Q: A glutamate on one of the target's helices offers an antibody both a charged side chain and a backbone to hydrogen-bond with. The target is an RNA polymerase sigma factor 70 region 4 type 2 domain-containing protein from the Parcubacteria group, and the binder is an Fv.

Target: MKVSSTYSTILVEPVLGKLSLAYQEVFTLHHESDLTFAEISAQLGKSINTVKSQYRRALLALQKLLT

Starting Fv: VH: QVQLEQSGAEVKKPGSSVKVSCKASGPLFIADAFSWVRQAPGQGLEWMGRISPFNGRANYAQKFQGRVTFTADKSTATSYMELRSLKSEDTAVYYCAREEKQGFFLAMAVWGLGTTVTVSS VL: DIVMTQSPLSLPVIPGEPASISCRSSQSVLLFGVVNRLDWYLQKPGQSPQLLIYLASKRASGVPDRFSGSGSGTDFTLTISRVEAEDVGVYYCLQSFQLSPYTFGGGTKLEIK

The two are predicted to dock like this:
Amino acid sequence: MKVSSTYSTILVEPVLGKLSLAYQEVFTLHHESDLTFAEISAQLGKSINTVKSQYRRALLALQKLLT
Amino acid sequence: QVQLEQSGAEVKKPGSSVKVSCKASGPLFIADAFSWVRQAPGQGLEWMGRISPFNGRANYAQKFQGRVTFTADKSTATSYMELRSLKSEDTAVYYCAREEKQGFFLAMAVWGLGTTVTVSS
Amino acid sequence: DIVMTQSPLSLPVIPGEPASISCRSSQSVLLFGVVNRLDWYLQKPGQSPQLLIYLASKRASGVPDRFSGSGSGTDFTLTISRVEAEDVGVYYCLQSFQLSPYTFGGGTKLEIK
Repeated sequence: MKVSSTYSTILVEPVLGKLSLAYQEVFTLHHESDLTFAEISAQLGKSINTVKSQYRRALLALQKLLT
Repeated sequence: QVQLEQSGAEVKKPGSSVKVSCKASGPLFIADAFSWVRQAPGQGLEWMGRISPFNGRANYAQKFQGRVTFTADKSTATSYMELRSLKSEDTAVYYCAREEKQGFFLAMAVWGLGTTVTVSS
Repeated sequence: DIVMTQSPLSLPVIPGEPASISCRSSQSVLLFGVVNRLDWYLQKPGQSPQLLIYLASKRASGVPDRFSGSGSGTDFTLTISRVEAEDVGVYYCLQSFQLSPYTFGGGTKLEIK
């Protein structure tokens, strides 16, 4: 339990940090700057499905701060 | 050096319009926005609205809806605020502020020096 | 609109002493149950506002650590652990919970006494 929790925390935080920056950008553009997913797709050169997925993952990352 | 340069003071008559400019010294990031905030003499800060330069979309406080227009030119990193049908109570210092990304959210981290607009007959 | 109420309106302090400024919102500004959309600004005499604290508790770049923010939901406090003469001015809280409009508190004037 403690070893598993410590190991999971160490591995998740570095990976989440890198992914969080990319997902943070999509979240900020949509939520704070009022860009539509289509506009973000055009600006970042990502498919609209990738943009939607990254936005959902950004929400999950924010919700993890509760726990 | 990441300052905002605003256009000079204006003296206007009631019923006229004013257009204030705000130029950022460096390039804008896609997420950046300009907020416009005014302060009447001896009064507090009043948020007027904001514009996102990369989509040109503005949000206005209801008090100013229909009287104010924000525009932005992302290539020159400049925002403009035009306030129409000026009244004496529009006499104020008009600030622009650049909203910059702080993690997931924006904050008004950089402010212009303000533009004094005086409306008098 | 979310109404932001600050107290006190005027706060005379002696240099070296602590100071606390309250900001209360008419409704919760806790976004997604995690992020307080509450910022603090200082406007020194004759100057533009400057960002001090964002997201209730995070210090902006270059802000001394004697400034701290606390609170959640509807009740927020800006604390200055040891007031210095350069801290005089008007302090404003701002909520950005709603995209439009953002709203400022009425301000708290900190002055040396």

How does it sit?

A: That glutamate, E32, meets both chains, while CDR-H3 and CDR-L1 cover a hydrophobic patch around target F27 and L62. All structures and binding effects here are computed, and none has been tested experimentally. Numbering is sequential along each chain. Binder residues are marked heavy or light, and the rest are the target's.

Q: What does heavy L to V at position 106 do?

A: The variant is predicted to bind more weakly. In CDR-H3, the leucine lies against T28 and E32. Valine keeps the E32 contacts, including a backbone hydrogen bond, but seems too short for T28. Heavy F104 also loses A58, and heavy F105 loses L62.

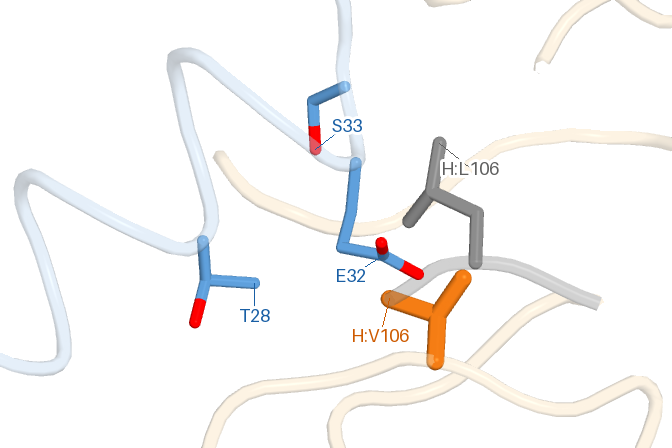
Heavy L to V at position 106 near T28, E32 and S33, with the old side chain gray, the new one orange and target residues blue. These views use one predicted model apiece and draw its polar contacts as dashes; a bond that most other predictions lack is treated as absent in the text.

Q: And light V to L at position 35?

A: This is a poorer predicted binder than the running best, still the starting design. The CDR-L1 valine grazes L62, whereas leucine finds no lasting contact. Heavy K101 loses Q24 and heavy F104 loses A58, so the extra bulk may disturb neighboring loops.

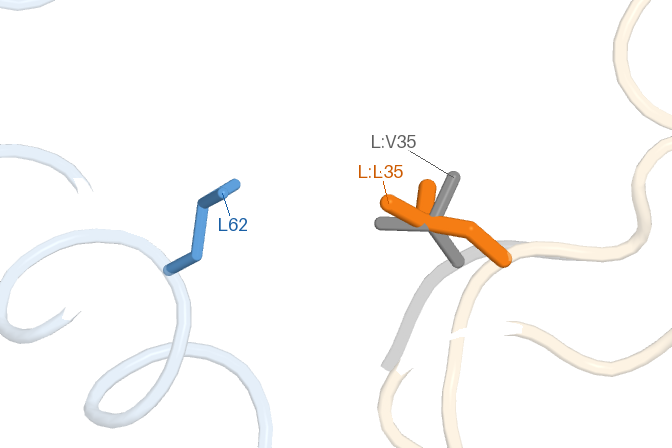
Light V to L at position 35, beside L62.

Q: Light V to A at position 34?

A: Predicted binding is about the same. Both side chains rest on L66, suggesting that valine's extra methyl groups add little. The replacement is not kept.

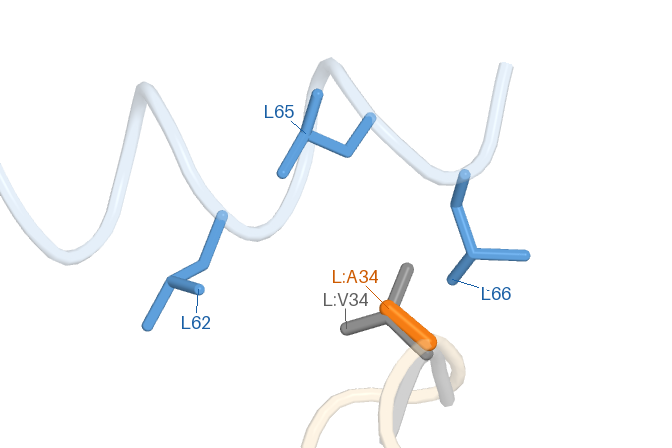
Light V to A at position 34, with L62, L65 and L66.

Q: What about heavy S to N at position 52 together with heavy G to S at position 103?

A: The pair is predicted to destabilize the complex. Asparagine preserves the CDR-H2 hydrogen bond to the S33 backbone, but serine in CDR-H3 lacks glycine's faint contact with Q24 and T28. Heavy N55 comes off L35, and heavy F104 off A58. Neither replacement can be blamed alone.

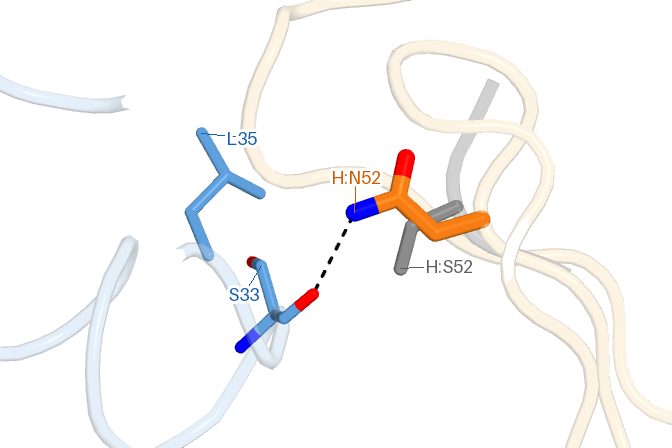
Heavy S to N at position 52, near S33 and L35.

Q: Heavy R to L at position 50?

A: A far weaker binder is expected. This CDR-H2 arginine hydrogen-bonds to the E32 backbone, which a leucine side chain cannot do. The variant has no reliable placement on the target, so that bond may be an anchor.

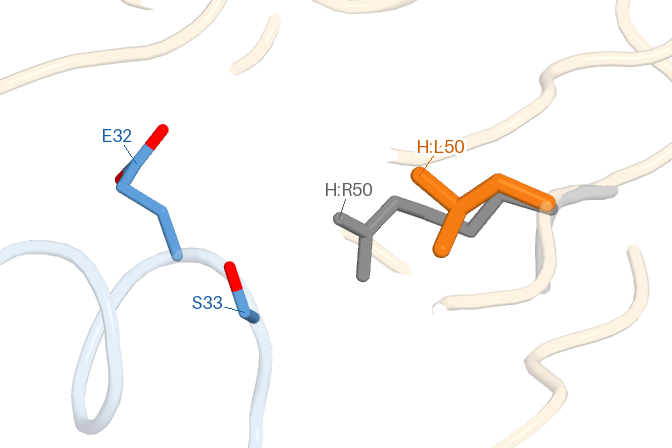
Heavy R to L at position 50, overlaid on the earlier pose with E32 and S33.

Q: How does heavy F to M at position 54 fare?

A: It leaves predicted binding essentially unchanged. Phenylalanine in CDR-H2 only brushes Q43. Flexible methionine settles against L35 and Q43, and heavy A31 gains T28, yet these contacts bring no evident benefit. Phenylalanine stays.

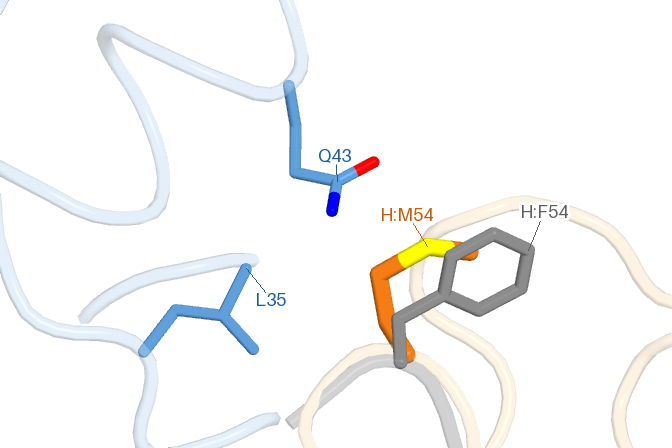
Heavy F to M at position 54, with L35 and Q43.

Q: Heavy K to L at position 101?

A: This one is predicted to bind much more weakly. The CDR-H3 lysine lies along Q24 and T28 and hydrogen-bonds to Q24. With leucine, the binding orientation becomes uncertain, plausibly because the site needs a long side chain with a polar tip.

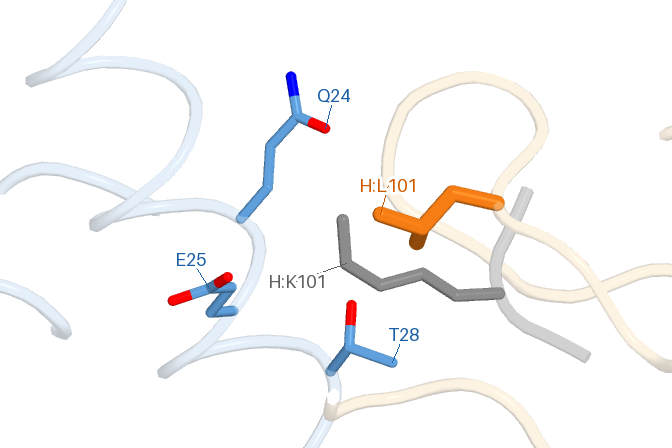
Heavy K to L at position 101, near Q24, E25 and T28.

Q: And heavy F to R at position 54?

A: No appreciable change is predicted, and it is not kept. Arginine trades the glancing Q43 contact for packing against L35. Since aromatic, aliphatic and charged residues fare alike, the position looks permissive.

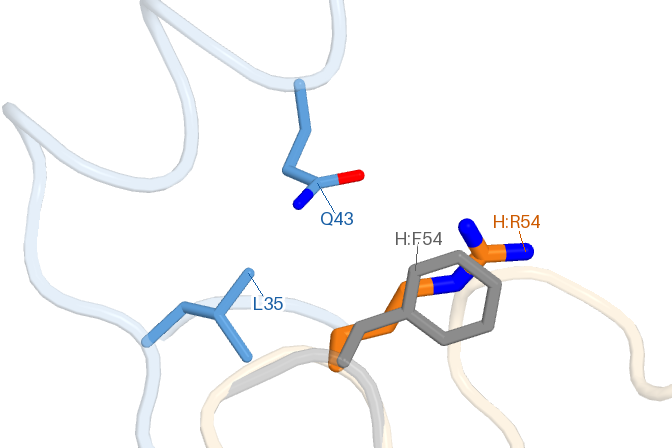
Heavy F to R at position 54, with L35 and Q43.

Q: What comes of heavy Q to T at position 102 plus light L to H at position 99?

A: Together they give a better predicted binder, which becomes the running best. Heavy position 102 makes no persistent target contact either way, and histidine gives up the CDR-L3 leucine's contact with D34. However, heavy N55 gains a hydrogen bond to the S33 backbone, and the heavy G103 backbone bonds to T28. The benefit may be indirect, and this round cannot assign it to either replacement.

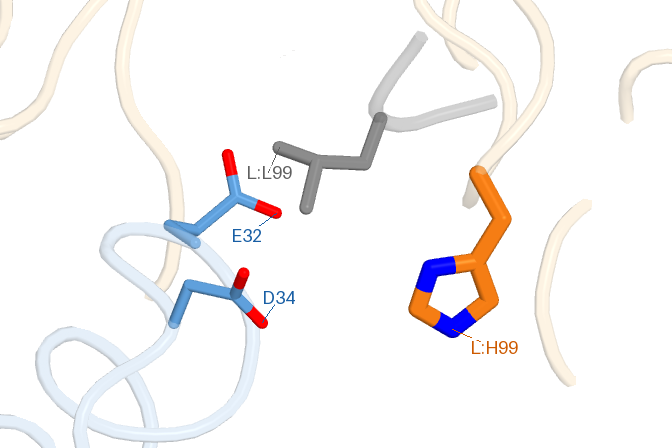
Light L to H at position 99, near E32 and D34.

Q: Light R to K at position 37?

A: The complex is predicted to be about as stable as the running best. Either residue forms a salt bridge from CDR-L1 to E32, so the positive charge seems to suffice. Arginine stays.

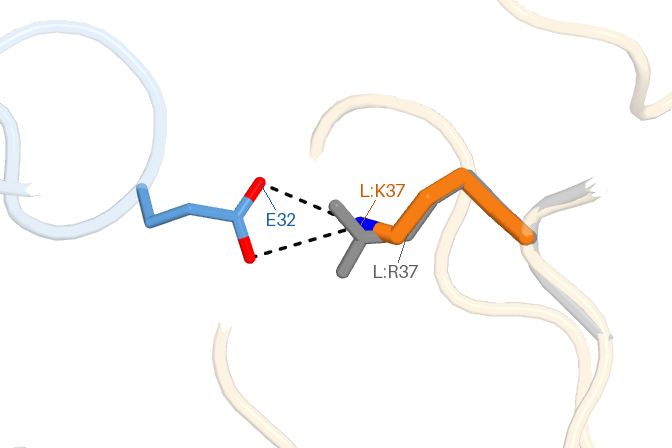
Light R to K at position 37 beside E32, with the old binder overlaid on the new pose.

Q: Light V to R at position 35?

A: It is a far poorer predicted binder. Valine's marginal contact with L62 becomes an equally marginal one with L65, which hardly explains the drop. Together with the leucine result, it suggests that larger side chains fit badly here.

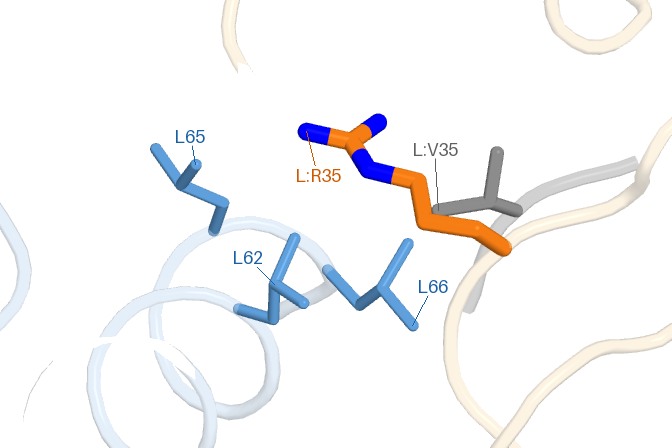
Light V to R at position 35, with L62, L65 and L66.

Q: What does heavy A to V at position 33 bring?

A: Tighter binding is predicted, making this the running best. The CDR-H1 alanine has no stable target contact, whereas valine reaches target S33, perhaps filling a small gap. Heavy N55 also exchanges its S33 backbone bond for packing and hydrogen bonding with E39.

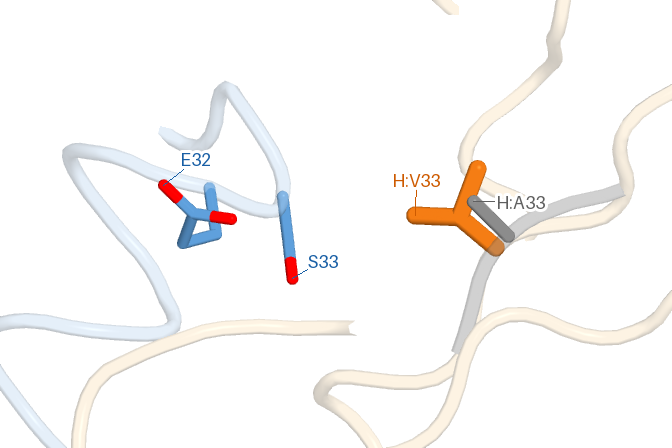
Heavy A to V at position 33, near target E32 and S33.

Q: Heavy F to Y at position 105, along with light F to L at position 32?

A: The combination is predicted to destabilize the complex greatly. Both phenylalanines press on F27 and L62, with the heavy one also meeting E32 and the light one H31 and L59. Tyrosine merely skims T28 and E32, and leucine skims L62 and L66. The binder shifts, heavy K101 loses Q24 and heavy N55 loses L35. An added hydroxyl or a missing ring could each spoil this hydrophobic cluster, but their effects are not separated.

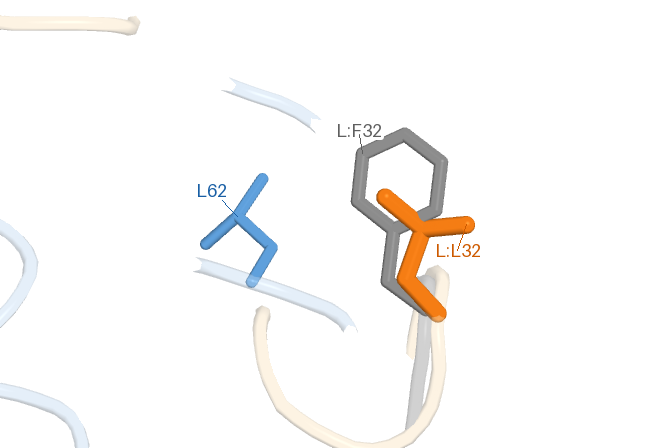
Light F to L at position 32 beside L62, with the old binder overlaid on the new pose.

Q: Heavy L to F at position 106?

A: This is expected to be a much weaker binder. The ring retains leucine's T28 and E32 contacts, and heavy I30 and heavy F54 even gain packing. But heavy K101 no longer lies against Q24 and T28, and heavy N55 leaves L35. With valine also unfavorable, the space appears suited to leucine's size and shape.

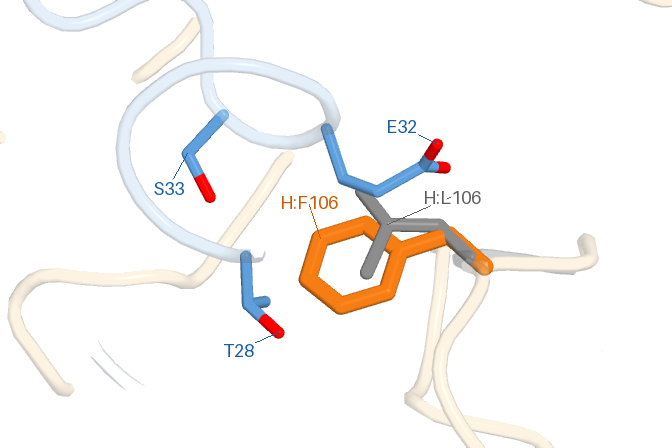
Heavy L to F at position 106 near T28, E32 and S33, with the old binder overlaid on the new pose.

Q: Light V to Y at position 34?

A: The replacement is predicted to stabilize the complex and joins the running best. Valine touches only L66, while tyrosine spreads across L62, Q63, L66 and T67. Its broad ring probably covers surface that neither valine nor alanine can reach.

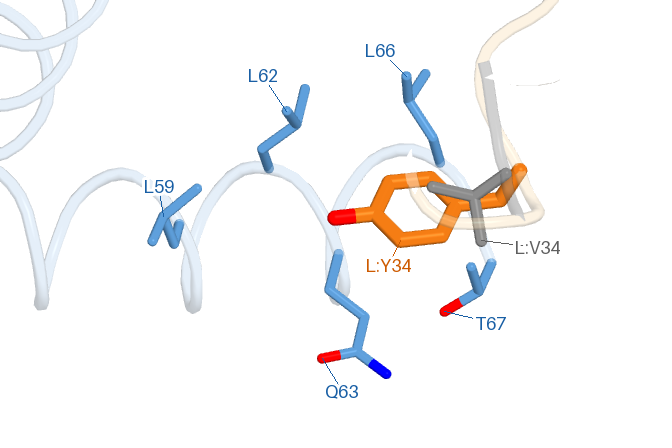
Light V to Y at position 34 with L62, Q63, L66 and T67, the old binder overlaid on the new pose.

Q: And heavy G to N at position 103 with light Y to R at position 34?

A: That design is predicted to bind more weakly, so both are dropped. Asparagine bonds to Q24 in place of glycine's backbone bond to T28. Arginine keeps only T67 from tyrosine's footprint, though heavy R57 gains packing on D34. Either loss could account for the result.

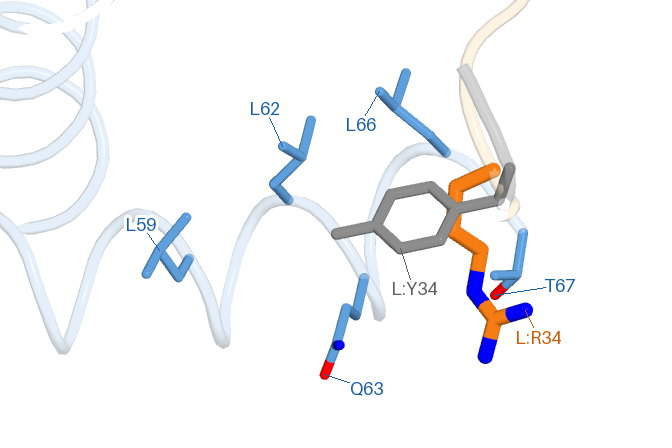
Light Y to R at position 34, with L62, Q63, L66 and T67.

Q: Which design is best overall?

A: It carries heavy A to V at position 33, heavy Q to T at position 102, light V to Y at position 34 and light L to H at position 99. It is predicted to bind far more tightly than the start, with a confidently modeled interface in which light H99 now hydrogen-bonds to the target H31 backbone.

Final Fv: VH: QVQLEQSGAEVKKPGSSVKVSCKASGPLFIADVFSWVRQAPGQGLEWMGRISPFNGRANYAQKFQGRVTFTADKSTATSYMELRSLKSEDTAVYYCAREEKTGFFLAMAVWGLGTTVTVSS VL: DIVMTQSPLSLPVIPGEPASISCRSSQSVLLFGYVNRLDWYLQKPGQSPQLLIYLASKRASGVPDRFSGSGSGTDFTLTISRVEAEDVGVYYCLQSFQHSPYTFGGGTKLEIK

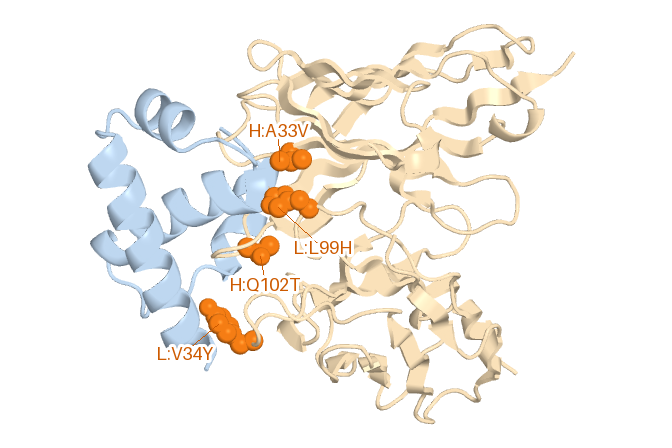
The final complex, with the target pale blue, the binder pale orange and side chains that differ from the start as orange spheres.

Q: What does this target want from a binder?

A: The predictions favor aromatic cover for the F27 and L62 patch, from heavy F104, heavy F105 and light F32, extended toward L66 and T67 by light Y34. Around E32 they favor heavy R50 for the backbone, a positive charge at light position 37, and leucine at heavy position 106. Heavy K101 supplies a long polar side chain for Q24, and heavy V33 a compact nonpolar one for S33. Heavy position 54 tolerates variety.

They disfavor leucine at heavy positions 50 and 101, valine or phenylalanine at heavy position 106, and larger residues at light position 35. Replacing heavy G103, heavy F105 or light F32 also looks risky, although that evidence comes only from paired replacements.